# Side-chain requirements of a minibinder against a GrpB family protein

The binder covers a mixed surface of its target, a bacterial GrpB family protein. Helices supply nonpolar patches bordered by lysines and arginines, strands contribute polar and aromatic side chains, and a loop presents serines and charged residues. All structures and binding outcomes described here are computed predictions, not measurements.

Target sequence: MNQPQLQKYSEDWTSLFKFEAEKVNAILGATVKDIQHIGSTSIPGIIAKPIIDIGVLVDSIDDISFFTEKVTPLGYVYKPDMSSAERIFLRKGNPVAYHLSIASPKHTFWERQILFRDYLKKHPELIEEYNDLKLKNIRVTPEEDFIDLSRSKIYNQGKGDFVVKILKLAKEEKSTG

The starting design is a 63-residue minibinder with three helices and a short C-terminal tail.

Starting sequence: MSKSSEEKKLLRYRRDLMELMSPDERAKFQRLKEKFRKENGKDEAAVLELALFYYSSFFFQNF

A model of the two together, with the target as the first chain:
Amino acid sequence: MNQPQLQKYSEDWTSLFKFEAEKVNAILGATVKDIQHIGSTSIPGIIAKPIIDIGVLVDSIDDISFFTEKVTPLGYVYKPDMSSAERIFLRKGNPVAYHLSIASPKHTFWERQILFRDYLKKHPELIEEYNDLKLKNIRVTPEEDFIDLSRSKIYNQGKGDFVVKILKLAKEEKSTG
Amino acid sequence: MSKSSEEKKLLRYRRDLMELMSPDERAKFQRLKEKFRKENGKDEAAVLELALFYYSSFFFQNF
Repeated sequence: MNQPQLQKYSEDWTSLFKFEAEKVNAILGATVKDIQHIGSTSIPGIIAKPIIDIGVLVDSIDDISFFTEKVTPLGYVYKPDMSSAERIFLRKGNPVAYHLSIASPKHTFWERQILFRDYLKKHPELIEEYNDLKLKNIRVTPEEDFIDLSRSKIYNQGKGDFVVKILKLAKEEKSTG
Repeated sequence: MSKSSEEKKLLRYRRDLMELMSPDERAKFQRLKEKFRKENGKDEAAVLELALFYYSSFFFQNF
């Protein structure tokens, strides 16, 4: 099995992000406008798989091969079926340890990730709700899907409902604040 | 939970998710529906359920 298990938040995740982000920044050079820690491991108090999500902001992602070839020496594998015009997606590690997402400000991926992260950071009660949801979904997941939560219908549906709620709340706050 | 209640929940989820999608993401969702329609015949309920399942896995990859 190549997927890690859910763990409590660890300050080590911040260090892992920083060291890897330095490598990504160096190899991508001047194309990098910003690099941020995104996804669940960027949120103190979260329960998550220890997969470090690194977001990279560049001016354009039209030249896919430029980015994917540049980061291959770091161990990243391009995942075209998980990529889109919104972002280039790559994975590193076995079991998976890093997700690398390269995006442009012309699309919605970057802003959406930042909105989700920042909104949850401000709302500890919603962090607890998300943690409870993840733990509940483990208990109701069919046995053969238990190890790979990313494929569980129950886990994905419950997670999807929550993420949609947070993004809507975050967008409402931004438009009124 | 009744079957009707679960259907209403699924339809609300579909609507809310569609509202968040960019044009590119909507295109990816439609391609998934066509793929599953070819593989599963004309059972539109099954096609929709499969498409939402796989699209959700894609959409929420980084959450």

Each mutant is made from and compared with the current lead, initially this starting design. Target residues are labelled as such, and all others belong to the binder.

## Glu49→Lys + Gln61→Val

If Glu49→Lys + Gln61→Val is introduced, binding is predicted to improve. Both positions lie in helix 3, where residue 49 has no persistent partner before or after. Valine rests against target Met82 and Phe89 as glutamine does, and its nonpolar side chain may suit them better. Nearby, Phe53, Tyr54 and Phe58 gain contacts. Neither substitution can be credited alone, and both enter the current lead.

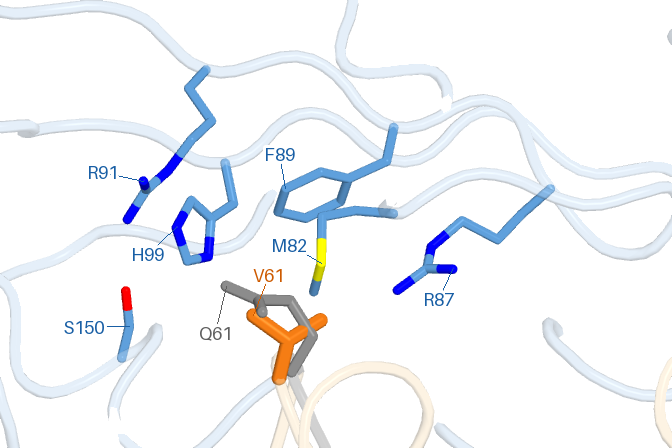
Gln61→Val near target Met82 and Phe89, with the old side chain gray, the new one orange and target residues blue. The close-ups each come from a single predicted structure, whose polar contacts are dashed; the text follows the consensus of the predictions, so the two can differ.

## Tyr13→Phe + Val61→Gln

For Tyr13→Phe + Val61→Gln, the prediction in brief is no change in binding. In helix 1, Phe13 keeps the contact with target Gly160 and adds target Asp161, while the restored glutamine only grazes its surroundings. The effects may cancel, or both may be small. Neither substitution is kept.

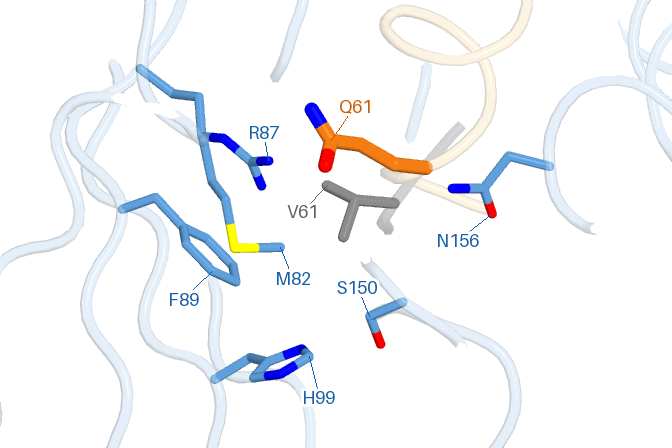
Val61→Gln among target Met82, Arg87, Phe89 and Ser150.

## Phe58→Asn + Phe59→Tyr + Phe60→Trp + Asn62→Tyr

With Phe58→Asn + Phe59→Tyr + Phe60→Trp + Asn62→Tyr, predicted binding ranks far below that of the current lead, which stands. No reliable bound structure emerges, so only the old contacts offer clues. Phe60 lies against target Gly160 and Val163, and Asn62 in the tail hydrogen-bonds to target Asp53, Arg87 and Ser101. Larger side chains may fit neither site.

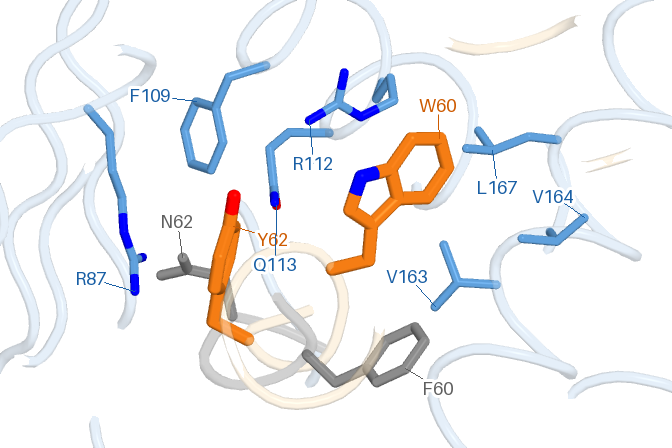
Asn62→Tyr + Phe60→Trp with target Arg87, Phe109 and Val163.

## Asp24→Glu + Asn62→Ser

Swapping in Asp24→Glu + Asn62→Ser is expected to leave an equally good binder. Glu24, in helix 2, still touches target Ala85, though near the like charge of target Glu86. Ser62 retains target Arg87 and Phe109 as partners but gives up the bonds to target Asp53 and Ser101. The full asparagine network thus seems dispensable, perhaps offset by new backbone bonds to target Lys159. The current lead is unchanged.

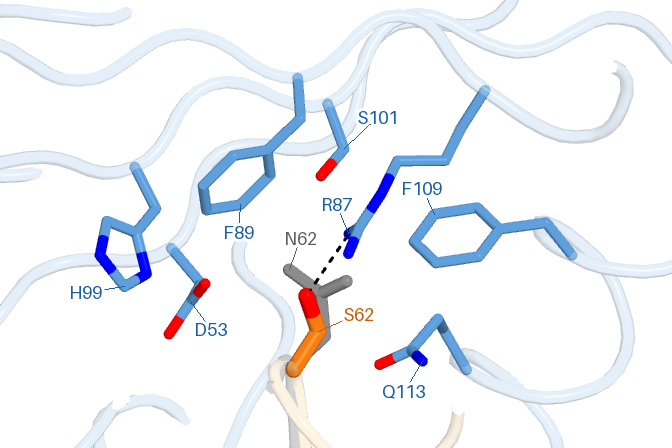
Asn62→Ser beside target Asp53, Arg87, Ser101 and Phe109.

## Glu25→Ala + Phe58→Met

With Glu25→Ala + Phe58→Met introduced, predicted affinity falls. Alanine removes the salt bridge from helix 2 to target Arg112. Methionine only brushes the region where the Phe58 ring covers target Met82, Ser83 and Ser84. Either loss could be responsible, and the mutant is set aside.

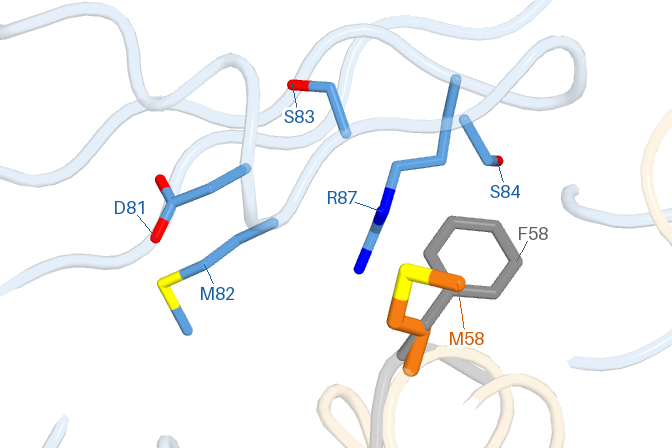
Phe58→Met beside target Met82, Ser83 and Ser84.

## Glu19→Asp + Phe60→Gln + Val61→Glu + Asn62→Gly

If Glu19→Asp + Phe60→Gln + Val61→Glu + Asn62→Gly is made, binding is predicted to be severely compromised. The binder cannot be placed with confidence. Polar groups replace the nonpolar side chains facing target Val163, Met82 and Phe89, and would probably be costly to bury. Glycine also removes all side-chain bonding at position 62. None of these is retained.

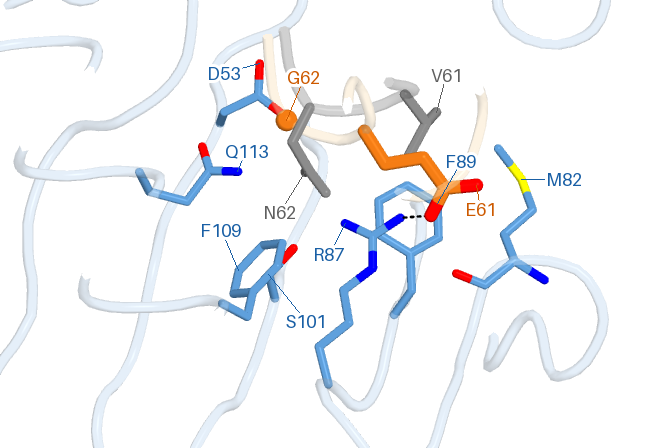
Asn62→Gly + Val61→Glu with target Asp53, Met82, Arg87 and Phe89.

## Ser22→Glu + Asp24→Thr + Phe60→Lys + Phe63→Leu

The short verdict on Ser22→Glu + Asp24→Thr + Phe60→Lys + Phe63→Leu is much worse predicted binding, and the mutant is dropped. Its bound geometry is uncertain. Lysine brings charge to a nonpolar contact, leucine removes the ring lying against target Phe116, and Glu22 may repel target Glu86, the serine's hydrogen-bond partner.

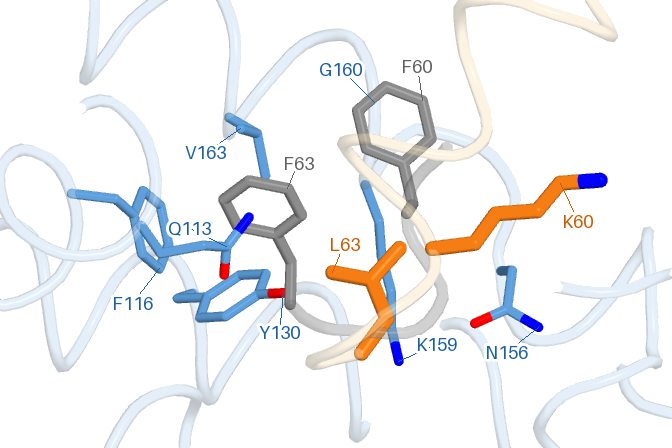
Phe63→Leu + Phe60→Lys near target Phe116, Gly160 and Val163.

## Glu25→Ala + Phe53→Tyr + Tyr54→Asp + Val61→Ala

With Glu25→Ala + Phe53→Tyr + Tyr54→Asp + Val61→Ala, the design ranks far below the current lead in modelled binding and is discarded. There is no dependable complex to inspect. Plausibly, losing the salt bridge to target Arg112 compounds reduced packing by residue 54 against target Lys153 and by residue 61 against target Met82 and Phe89.

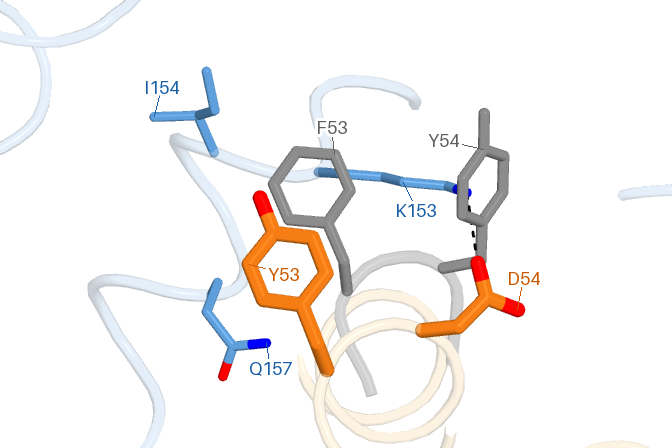
Phe53→Tyr + Tyr54→Asp beside target Lys153, Ile154 and Gln157.

## Asp16→Glu + Asp24→Lys + Tyr54→Phe + Phe59→Met

Swapping in Asp16→Glu + Asp24→Lys + Tyr54→Phe + Phe59→Met is predicted to give a weaker binder. Glu16 preserves the salt bridge from helix 1 to target Lys168 but approaches the negative charge of target Asp161, and Lys24 loses touch with target Ala85. Phe54 and Met59 keep their predecessors' partners. Repulsion and lost packing may both contribute, and the current lead stays.

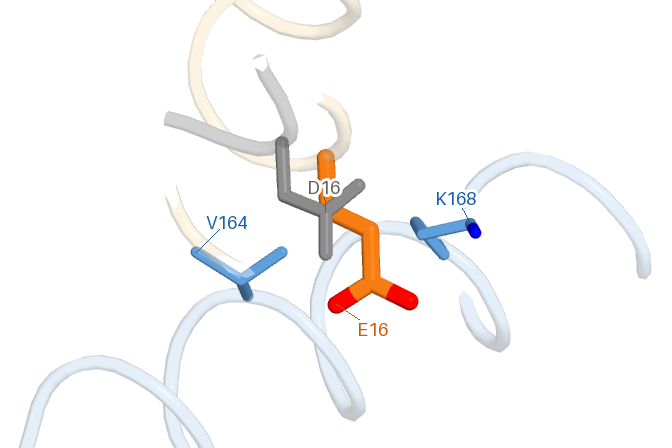
Asp16→Glu with target Val164 and Lys168.

## Leu17→Phe + Phe63→Trp

With Leu17→Phe + Phe63→Trp in place, computed affinity drops sharply. No trustworthy binding arrangement is found, and the pair is rejected. Phe63 sits among target Gln113, Phe116 and Val163, with its backbone bonded to target Ser40 and Tyr130, so a bulky indole might dislodge the tail. Phe17 could equally crowd helix 1 near target Val164.

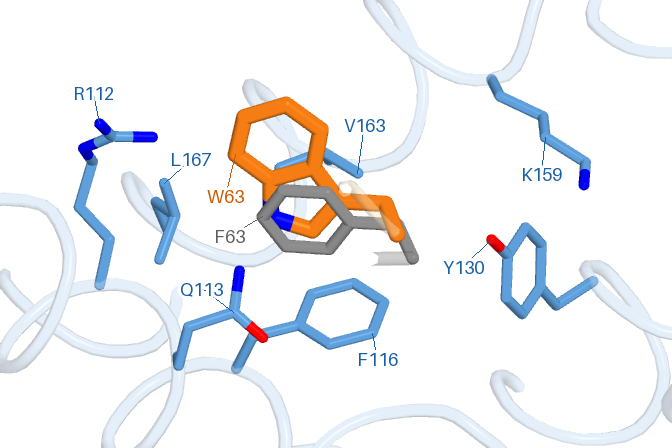
Phe63→Trp among target Gln113, Phe116, Tyr130 and Val163.

## Phe53→Leu + Ser56→Asp

If Phe53→Leu + Ser56→Asp is made, predicted binding is essentially untouched. Leucine keeps target Lys153 and Gln157 as neighbours but no longer reaches target Ile154, while Asp56 adds a hydrogen bond to target Gln157. This stretch of helix 3 appears to tolerate some variation, though the pair is not adopted.

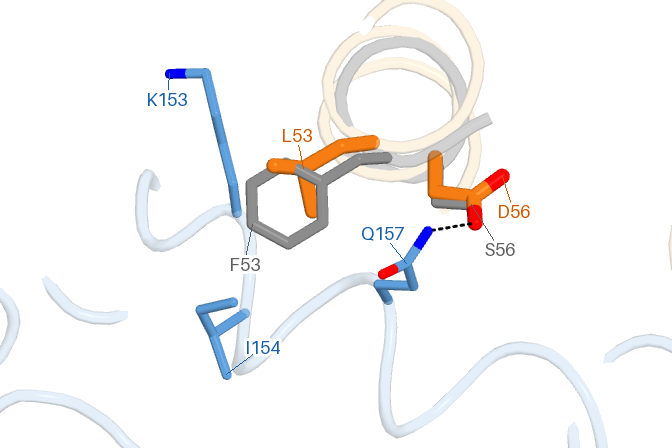
Phe53→Leu + Ser56→Asp near target Lys153, Ile154 and Gln157.

## Lys28→Arg + Phe63→Tyr

For Lys28→Arg + Phe63→Tyr, the prediction in short is much better binding. Where Lys28 in helix 2 scarcely reaches the target, arginine hydrogen-bonds to the backbone of target Asp81 and Ser83, probably because its broad guanidinium group can span them. Tyr63 preserves the phenylalanine's contacts and adds a hydrogen bond to target Gln113 and packing against target Leu167. A hydroxyl-bearing ring seems well matched to this partly polar pocket. The contributions cannot be separated, and both substitutions join the current lead.

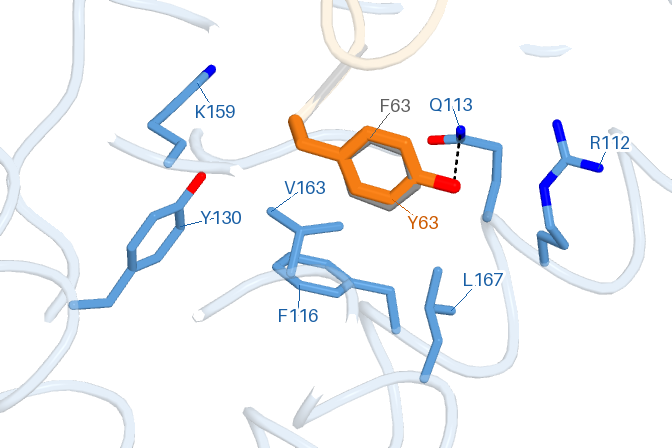
Phe63→Tyr among target Gln113, Phe116, Val163 and Leu167.

## Leu17→Phe + Asp24→Trp + Arg28→Glu + Ser56→Leu

With Leu17→Phe + Asp24→Trp + Arg28→Glu + Ser56→Leu, expected binding ranks far below that of the current lead, which is retained. The mutant's placement is unresolved. Glutamate cannot donate arginine's hydrogen bonds and may be repelled by target Asp81, while the other substitutions all add bulk at existing contacts.

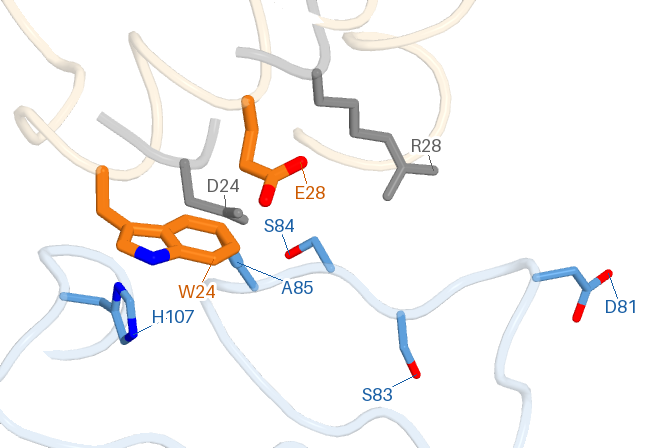
Asp24→Trp + Arg28→Glu beside target Asp81, Ser83 and Ala85.

## Tyr13→Phe + Ser22→Gly + Lys33→Met + Ser57→Thr

Swapping in Tyr13→Phe + Ser22→Gly + Lys33→Met + Ser57→Thr is predicted to yield a stronger binder. In helix 3, Thr57 gains packing against target Met82 and Asn156 and hydrogen-bonds to target Asn156 and the backbone of target Ser152. Its extra methyl group may fill space while orienting the hydroxyl. Phe13 extends to target Val164, Gly22 in the loop gives up the bond to target Glu86, and Met33 makes no lasting contact. No single cause is isolated, and all four are carried forward.

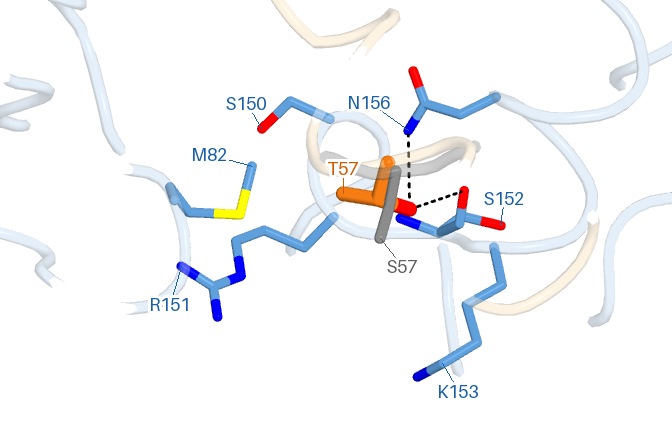
Ser57→Thr with target Met82, Arg151, Ser152 and Asn156.

## Phe53→Leu + Ser56→Ala + Phe58→His + Val61→Pro

If Phe53→Leu + Ser56→Ala + Phe58→His + Val61→Pro is introduced, binding is expected to suffer greatly. The binder shifts on the target. His58 still touches target Met82, but Pro61 does not, and the distant Leu20 and Asp24 lose hydrogen bonds. Proline, which lacks an amide hydrogen, may distort the end of helix 3. The mutant is not kept.

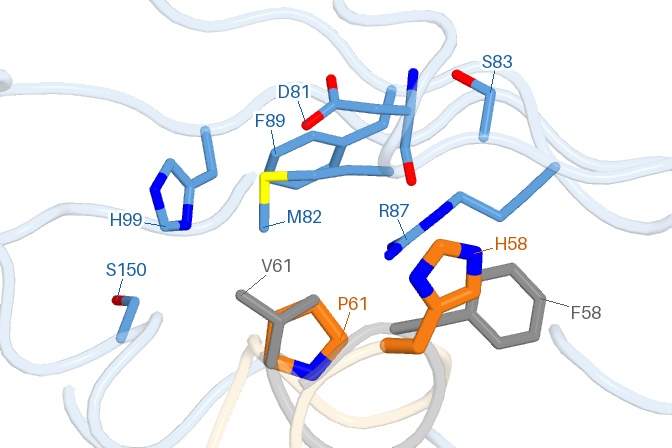
Val61→Pro + Phe58→His near target Asp81, Met82, Arg87 and Phe89.

## Arg15→His + Glu25→Arg + Phe58→Ser + Phe59→Ser

In brief, Arg15→His + Glu25→Arg + Phe58→Ser + Phe59→Ser gives far worse predicted binding, leaving the current lead in place. Without a credible complex, the explanation is tentative. Arg25 would set a positive charge against target Arg112, and the serines remove rings that cover target Met82 and Arg112.

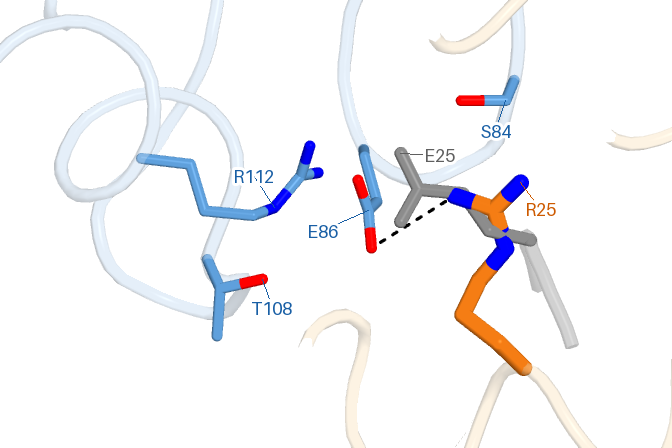
Glu25→Arg beside target Glu86 and Arg112.

## Lys49→Asp + Tyr63→Ile

With Lys49→Asp + Tyr63→Ile, the mutant is predicted to rank far below the current lead as a binder. Asp49 forms a salt bridge with target Lys153, but the binder moves, and Ile63 only skims target Tyr130 and Lys159. The tyrosine's packing and hydrogen bonds disappear, suggesting that a short, branched side chain cannot seat the tail. Both substitutions are discarded.

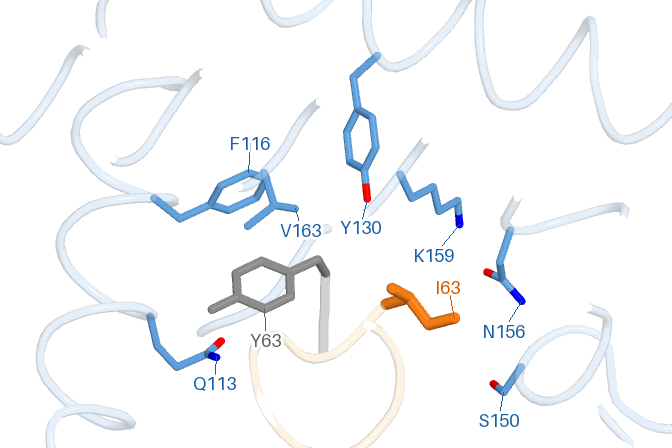
Tyr63→Ile with target Gln113, Phe116, Tyr130 and Lys159.

## Leu17→His + Glu25→Arg + Ser56→Asn + Val61→Ile

Swapping in Leu17→His + Glu25→Arg + Ser56→Asn + Val61→Ile is expected to leave a much weaker binder, and the current lead stands. The bound orientation is too uncertain to interpret. Charge reversal beside target Arg112 is again a plausible cause, as is a polar histidine facing target Val164.

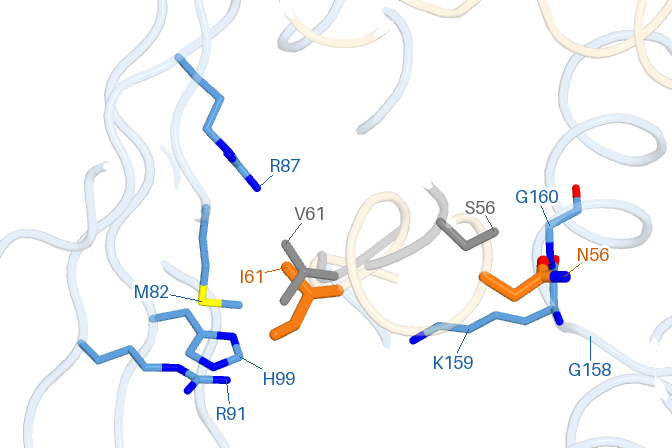
Val61→Ile + Ser56→Asn near target Met82, Arg87 and Lys159.

## Asp24→Glu + Phe60→Ile

With Asp24→Glu + Phe60→Ile introduced, modelled affinity falls steeply. Ile60 touches target Asn156 and Lys159 instead of the patch formed by target Gly160, Val163 and Val164, where the absence of a glycine side chain probably leaves room for a flat ring. Glu24 trades its bonds to target Ala85 and Glu86 for a bond to target His107, and Glu25 loses its salt bridge. Because Glu24 is tolerated in an earlier mutant, Ile60 is the likelier cause, although the backgrounds differ. Neither is kept.

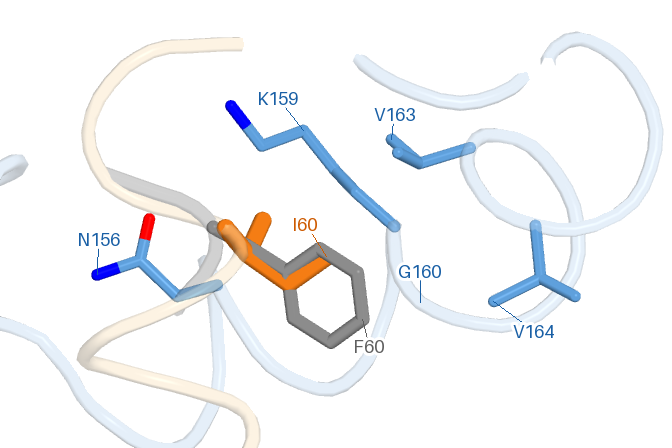
Phe60→Ile beside target Asn156, Lys159, Gly160, Val163 and Val164.

## The resulting design

The best design overall carries Tyr13→Phe + Ser22→Gly + Lys28→Arg + Lys33→Met + Glu49→Lys + Ser57→Thr + Gln61→Val + Phe63→Tyr. It is predicted to bind far better than the starting design, through a confidently modelled interface.

Final sequence: MSKSSEEKKLLRFRRDLMELMGPDERARFQRLMEKFRKENGKDEAAVLKLALFYYSTFFFVNY

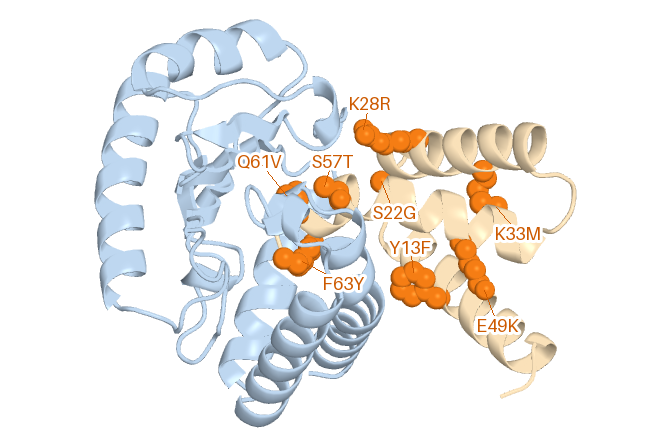
The whole final complex, with the target pale blue, the binder pale orange and side chains that differ from the start as orange spheres.

## What this target wants from a binder

The predictions favor an interface carried by the end of helix 3 and the tail. Phe58 and Val61 cover target Met82, Phe59 lies against target Arg112, and Phe60 occupies the patch around target Gly160. Position 63 appears to need a single aromatic ring, preferably a tyrosine that can bond to target Gln113. Small polar side chains complete the fit, with threonine at 57 and asparagine or serine at 62.

Around this core, the favored designs use Glu25 to pair with target Arg112, Arg28 to bond to the backbone of target Asp81 and Ser83, and Asp24 to engage the adjoining loop. In helix 1, nonpolar residues at 13, 17 and 20 surround target Val164, and Asp16 pairs with target Lys168.

The predictions disfavor mutants that replace Phe58 or Phe60, remove the negative charge at 25, enlarge Leu17, place proline or glutamate at 61, or put tryptophan or an aliphatic residue at 63. Since every mutant combines substitutions, these preferences for individual positions remain inferences.